The target is NADH dehydrogenase [ubiquinone] 1 alpha subcomplex assembly factor 3, from Pseudomonadota.

Target sequence: MELTQEINSDRPMIQSYDASGVTVSGRLFAESFILMPHDTYPQIWAIEKFQDISTDVLDALFCTPWEALLLGTGSEHHLPGPDLLKLMARRNRTIDFMPSRSACATFNLLSMDRREVATAVILPLGH

Starting antibody Fv, numbered sequentially along its heavy (H:) and light (L:) chains: VH: QVQLVQSGSELKKPGASVRISCKASGYEDIPSAVNWVRQAPGQGLEWMGWINVYNGEPTYAQAFTGRFVFSLDTSVNTAYLQINSLEAGDTAVYYCARYNIITPRRSMYWGQGTLVTVSS VL: QSALTQPPSASGSPGQSVTISCTGTSSDVGNFKYISWYQQHPGSAPKLIIYEAKKRASGVPDRFSGSKSGNTASLTVSGLQAEDEADYYCSSRADSDTYVFGGGTKLTVL

Predicted complex (target, then binder):
Amino acid sequence: MELTQEINSDRPMIQSYDASGVTVSGRLFAESFILMPHDTYPQIWAIEKFQDISTDVLDALFCTPWEALLLGTGSEHHLPGPDLLKLMARRNRTIDFMPSRSACATFNLLSMDRREVATAVILPLGH
Amino acid sequence: QVQLVQSGSELKKPGASVRISCKASGYEDIPSAVNWVRQAPGQGLEWMGWINVYNGEPTYAQAFTGRFVFSLDTSVNTAYLQINSLEAGDTAVYYCARYNIITPRRSMYWGQGTLVTVSS
Amino acid sequence: QSALTQPPSASGSPGQSVTISCTGTSSDVGNFKYISWYQQHPGSAPKLIIYEAKKRASGVPDRFSGSKSGNTASLTVSGLQAEDEADYYCSSRADSDTYVFGGGTKLTVL
Repeated sequence: MELTQEINSDRPMIQSYDASGVTVSGRLFAESFILMPHDTYPQIWAIEKFQDISTDVLDALFCTPWEALLLGTGSEHHLPGPDLLKLMARRNRTIDFMPSRSACATFNLLSMDRREVATAVILPLGH
Repeated sequence: QVQLVQSGSELKKPGASVRISCKASGYEDIPSAVNWVRQAPGQGLEWMGWINVYNGEPTYAQAFTGRFVFSLDTSVNTAYLQINSLEAGDTAVYYCARYNIITPRRSMYWGQGTLVTVSS
Repeated sequence: QSALTQPPSASGSPGQSVTISCTGTSSDVGNFKYISWYQQHPGSAPKLIIYEAKKRASGVPDRFSGSKSGNTASLTVSGLQAEDEADYYCSSRADSDTYVFGGGTKLTVL
């Protein structure tokens, strides 16, 4: 069971996150999703596990508008391998990798602080 | 969901310039880079490079770091390839292409190709 | 010069299997984690068939399969049909910013 933050009507849209999924703006999402800065609703992301993250997937994310992007790696923490690290260095932009629960919590904090934050969350969250 | 529609064929003389357009039609939830690919008559595919649709930053393959210019007009969802100082060897079909990573199982969209013929 | 080498042609009869190879000639492309396969019919744009060495693109039938071993990737077309007659290209990243195509293989269905 994951503690949920009460979200003020003027603040980020992630309302709860637990083993059944992530609730955004009154809707439950049980599949991986991307939520861009200022989007009301997430978009379904065709990524099921961290091993699906390729350099092409990362390059697509680098083509989107954000100051910080939080990549939720699923129920377990995964670190980017050498090819992803090299790509981030070449783009002079960094994507932050963390467990998906942490990505949801951090997104809310940064969005409440009016940061231009995006999150790309791999589901499921696990226990 | 996304179609890439390219401008029509071009017949040009050596030394001229040409600009090929690649317009995305339909909706695209998360835009991706636009790749450019050349195919000379009877030859294989050559990757020319790509352009980042967020910041307009191009990356060129080494063979294409001169007379070839990628650009964007995001107000009309259109990418451009300009070829300056055309040579007979520039006669080819030019394709634009994009990945779609949002839907299940990846797919790639290609434009229909633009034939550029350089002839005196 | 291409860092990916393909045979210039391959052939098979309807219902048979044909395998097309793609061999890396540079350490930059030898990982083959990101190898893709494209099919191109005459007068048409290429179509992505296989990505990440083994994964089928959307709408691609199960009779197309990819594999890799060492510096070689393979595309296998089983249950060969007349519409499989086309050019086939492998493609991979030469580094994080660039891509390369193989020279292509013309598949003939006899």

Every structure here is computed rather than measured, as is every gain, loss or neutral effect.

Round 1 substitutes Y to I at position L:99, in CDR-L3, and predicted binding is weaker. The tyrosine rests against target D56 and hydrogen-bonds to it. The variant cannot be placed reliably on the target, but isoleucine has neither the ring nor the hydroxyl, and either loss could matter. The starting design remains the reference, the one to beat.

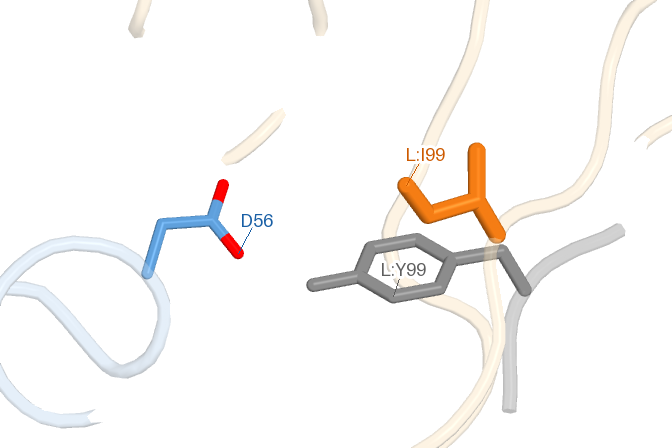
Y to I at L:99 beside target D56, with the old side chain gray, the new one orange and the target blue. Each close-up shows one of several predicted models, with close polar atoms joined by dashes; only those that persist from model to model count as bonds in the text.

Round 2 tries Y to A at position L:34, in CDR-L1, and binding is likely to be poorer. The tyrosine lies against target S54, T55 and D83, with a hydrogen bond to D83. Alanine is probably too small to cover that patch, though the variant's binding geometry is uncertain. The tyrosine stays.

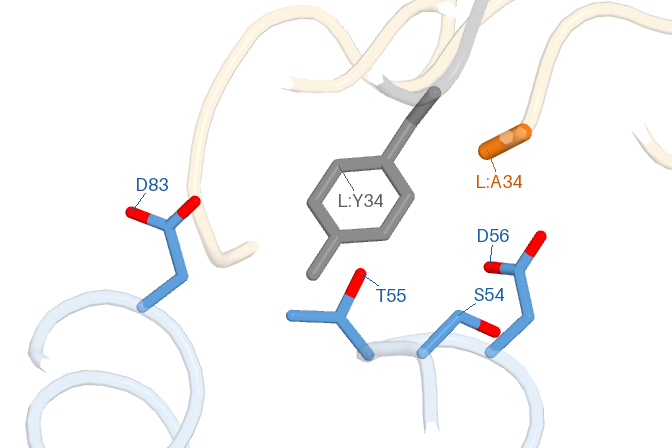
Y to A at L:34, with target S54, T55, D56 and D83.

After round 3, I to Y at position H:101 in CDR-H3, the modelled interface is plausibly far less stable. The isoleucine sits on a small nonpolar patch formed by target V57 and A60. A longer, polar-tipped ring may not fit there, although there is no trustworthy model of the variant to confirm it. The reference is unchanged.

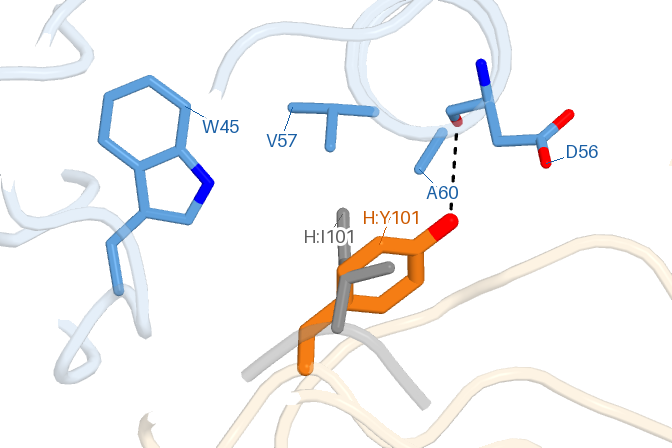
I to Y at H:101, with target W45, D56, V57 and A60.

Round 4 substitutes E to F at position L:52, in CDR-L2, and predicted binding is much weaker. The glutamate only grazes target D52 and S54, and the phenylalanine's placement is unresolved. A bulky hydrophobic ring may be a poor neighbor for these polar residues, so a light contact need not mean spare room. The glutamate is kept.

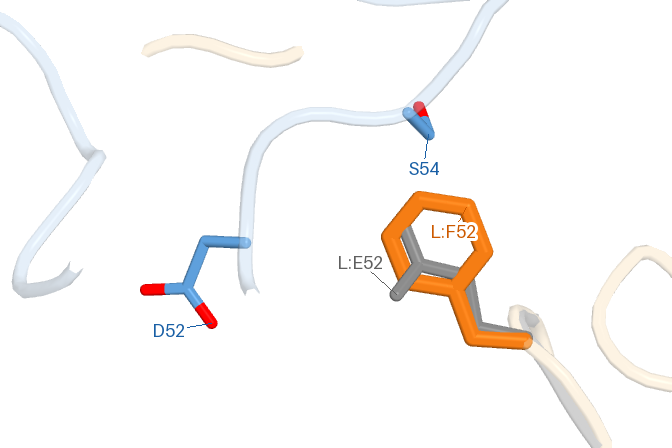
E to F at L:52 near target D52 and S54, with the variant overlaid on the reference pose.

Round 5 pairs A to L at position H:33, in CDR-H1, with P to R at position H:104, in CDR-H3. With both made, binding is expected to be better. Where alanine just reaches target C63, leucine settles against both C63 and D59. Where proline brushes target A46, arginine forms a salt bridge with E48.

Hydrogen bonds from L:S96 to target R90 and from L:Y99 to target D56 disappear, suggesting that neither is essential. Fuller packing and the new charge pair could each explain the gain, and this round cannot separate them. Both substitutions enter the reference.

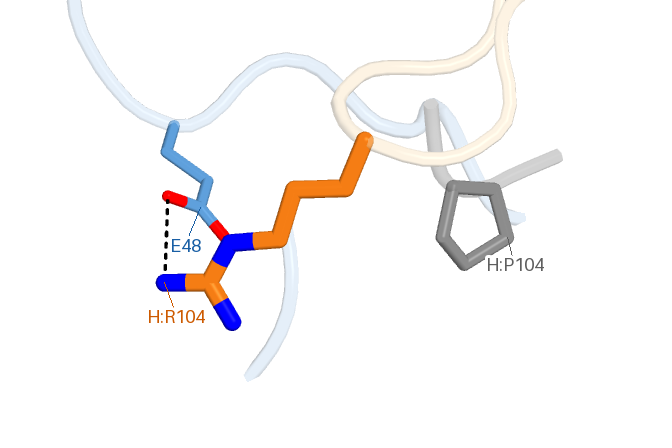
P to R at H:104 beside target E48, with the old binder overlaid on the new pose.

After round 6, D to S at position H:29 in CDR-H1, the computed interface is plausibly more stable. The aspartate has a backbone hydrogen bond to target Q43, whereas serine hardly meets that residue. The gains appear elsewhere: H:I30 now leans on target T64, and H:I102 forms a backbone-to-backbone hydrogen bond with target A46. The smaller, uncharged residue may let the heavy-chain loops settle more comfortably against this acidic target. This design becomes the reference.

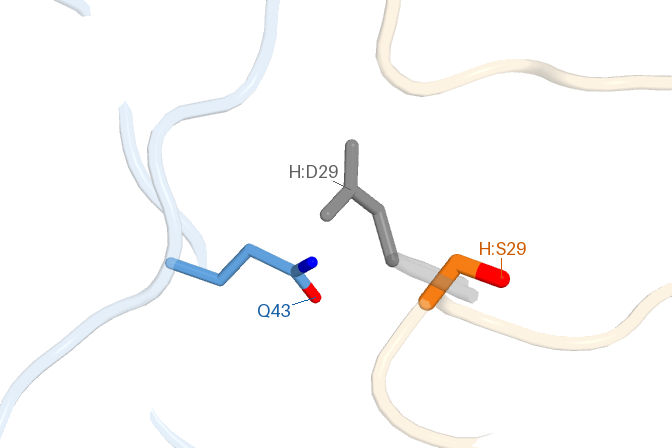
D to S at H:29, with target Q43.

Round 7 combines R to Q at position H:104 with N to R at position L:31, in CDR-L1. Predicted binding is much weaker. Neutral glutamine gives up the salt bridge to target E48 and only skims A46. At L:31, where asparagine has no consistent contact, arginine gains just a glancing touch on target D83.

The salt bridge from L:K33 to target D83 also goes, as do the hydrogen bond from H:N52 to the target F62 backbone and the packing of H:V53 on target C63. Either substitution could be responsible, and neither is kept.

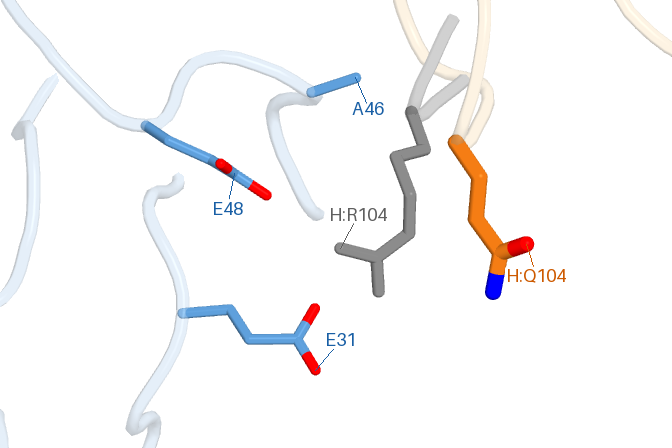
R to Q at H:104, with target E31, A46 and E48.

Round 8 makes T to G at position H:103, in CDR-H3, and binding is expected to be better. Threonine makes only faint contact with target A46, while glycine hydrogen-bonds through its backbone to the backbones of target I44 and A46. Shedding a branched side chain probably lets the loop bend and approach closely enough to pair up.

The neighbors rearrange too. H:R104 switches its salt bridge from target E48 to E31, H:R106 trades a salt bridge with target D56 for a hydrogen bond to the D52 backbone, and H:I102 releases its backbone bond to target A46. The glycine joins the reference.

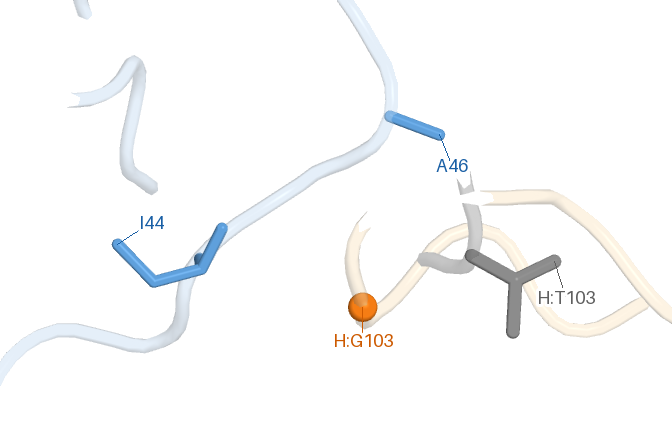
T to G at H:103, with target I44 and A46.

After round 9, I to L at position H:102 in CDR-H3, the modelled interface is plausibly as stable as before. Both side chains rest against target Q43. They share size and hydrophobicity, and the site seems indifferent to where they branch. The reference keeps isoleucine.

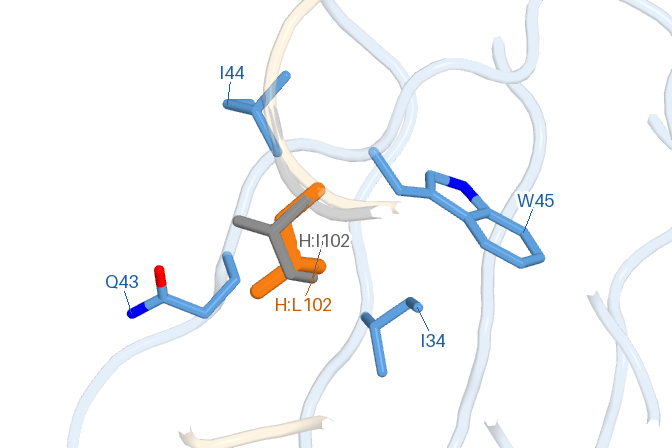
I to L at H:102, with target I34, Q43, I44 and W45.

Round 10 substitutes S to I at position L:96, in CDR-L3, and predicted binding is about the same. Both residues lie against target L87 and R90 and make a backbone hydrogen bond to R91. Isoleucine also reaches target K86, but neighboring L:D97 loses its packing against target R90. The gain and loss may cancel, and serine stays.

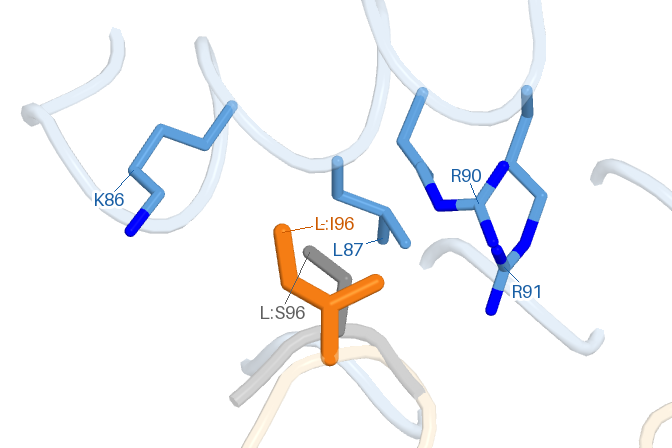
S to I at L:96, with target K86, L87, R90 and R91.

Round 11 tries F to G at position L:32, in CDR-L1, and binding is likely to be comparable. Neither residue holds a steady contact with the target. Next door, L:K33 gains a hydrogen bond to the target I53 backbone and rests against S54. Meanwhile, L:E52 loses its hydrogen bond to target S54 and sits near the like charge of D52. These indirect effects appear to balance, so the reference stands.

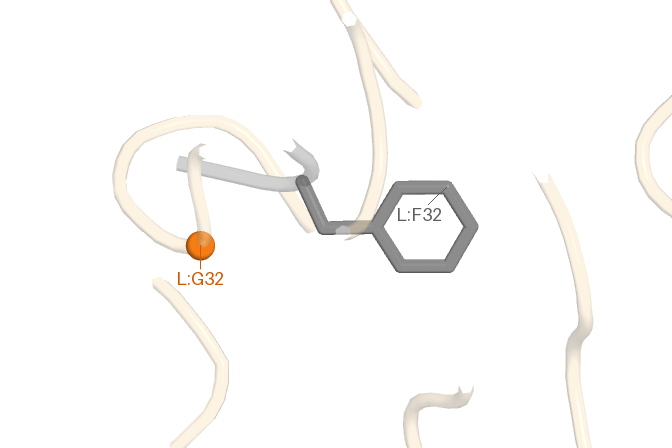
F to G at L:32, with no target residue near enough to be drawn.

Round 12 combines N to Y at position H:52, in CDR-H2, with R to W at position L:93, in CDR-L3. The computed interface is plausibly far less stable. In the reference, the asparagine hydrogen-bonds to the target F62 backbone and sits against C63. The arginine lies on target T55, bonds to its backbone and forms salt bridges with D56 and D59, despite the positive R91 nearby.

No dependable pose emerges for the variant. Tryptophan cannot replace those salt bridges, and tyrosine may be too large for the asparagine's place, but the blame cannot be divided between them. Both are dropped.

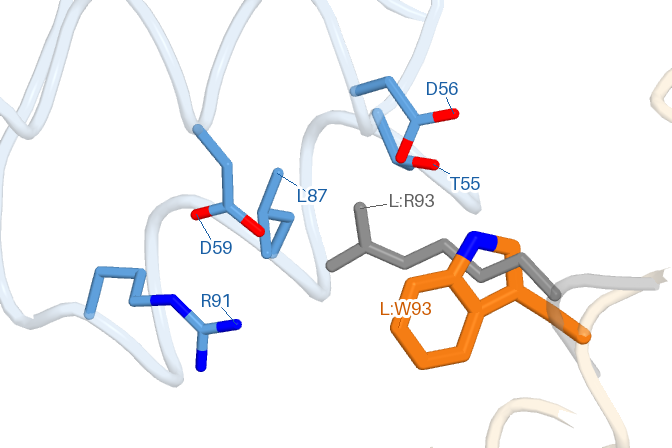
R to W at L:93 among target T55, D56, D59, L87 and R91, with the variant overlaid on the reference pose.

Round 13 substitutes N to A at position H:52, and predicted binding is weaker. Alanine loses the hydrogen bond to the target F62 backbone and scarcely reaches C63. Further out, H:I30 loses its packing on target A60, H:V53 its packing on C63, and H:R106 its hydrogen bond to S54, while L:E52 nears the like-charged target D52. With just one substitution made, this suggests that the asparagine helps seat the surrounding loops. It stays in the reference.

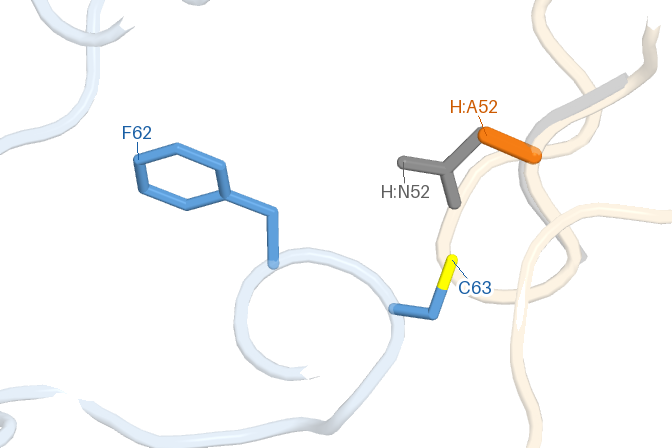
N to A at H:52, with target F62 and C63.

Round 14 pairs L to P at position H:33 with R to L at position H:106, in CDR-H3. Binding is expected to be comparable. Proline, also nonpolar, keeps leucine's contacts with target D59 and C63. At H:106, leucine gives up arginine's hydrogen bonds to target S54 and the D52 backbone, and merely brushes A46.

Elsewhere, L:Y99 regains its hydrogen bond to target D56, and L:S96 loses its backbone bond to target R91. The substitutions may each be harmless or may offset one another. Neither is carried forward.

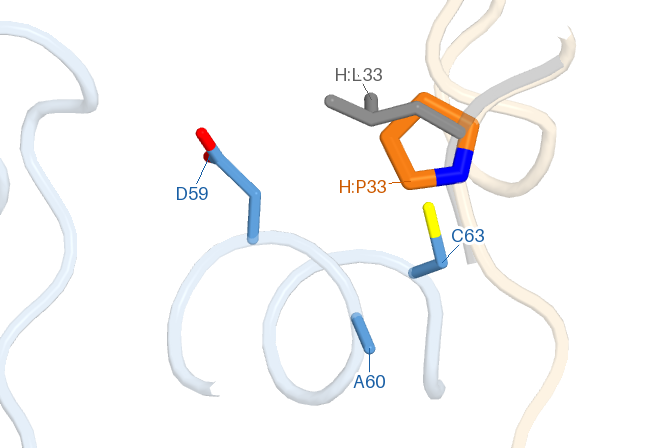
L to P at H:33, with target D59, A60 and C63.

The best design overall is the reference from round 8, which carries D to S at H:29, A to L at H:33, T to G at H:103 and P to R at H:104. It is predicted to bind far better than the start, and its interface is modelled with confidence.

Final sequence: VH: QVQLVQSGSELKKPGASVRISCKASGYESIPSLVNWVRQAPGQGLEWMGWINVYNGEPTYAQAFTGRFVFSLDTSVNTAYLQINSLEAGDTAVYYCARYNIIGRRRSMYWGQGTLVTVSS VL: QSALTQPPSASGSPGQSVTISCTGTSSDVGNFKYISWYQQHPGSAPKLIIYEAKKRASGVPDRFSGSKSGNTASLTVSGLQAEDEADYYCSSRADSDTYVFGGGTKLTVL

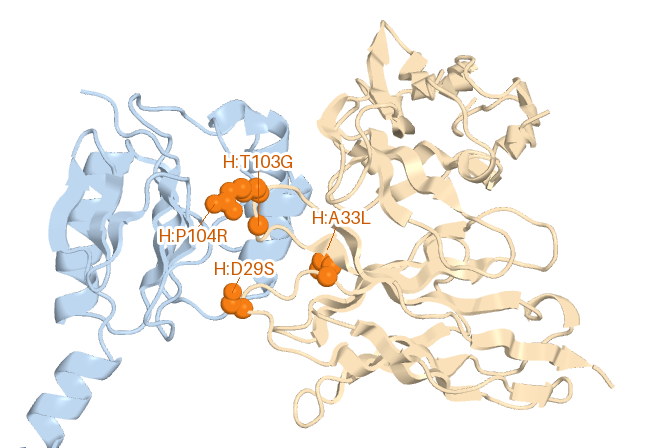
The whole final complex, with the target pale blue, the binder pale orange and side chains that differ from the start as orange spheres.

Against this target, the predictions favor nonpolar packing around V57, A60 and C63, supplied by H:I30, H:L33, H:V53 and H:I101, with the ring of H:Y54 covering target C63 through P65. They favor a compact hydrogen-bonding asparagine at H:52, a glycine at H:103 that pairs with the target backbone at I44 and A46, and serine over aspartate at H:29. Tyrosine is preferred over the smaller residues tried at L:34 and L:99, beside target S54 through D56.

The favored design also matches charges: L:R93 with target D56 and D59, H:R104 with E31, L:K55 with D52, and L:D97 with R90 and R91, though none of these pairs is tested alone. The swaps tried at H:102, L:32 and L:96 appear tolerated without helping. The predictions argue against bulky aromatics at H:101 and L:52, against trimming H:N52 and, less certainly because the evidence comes from paired substitutions, against giving up the arginines at L:93 and H:104.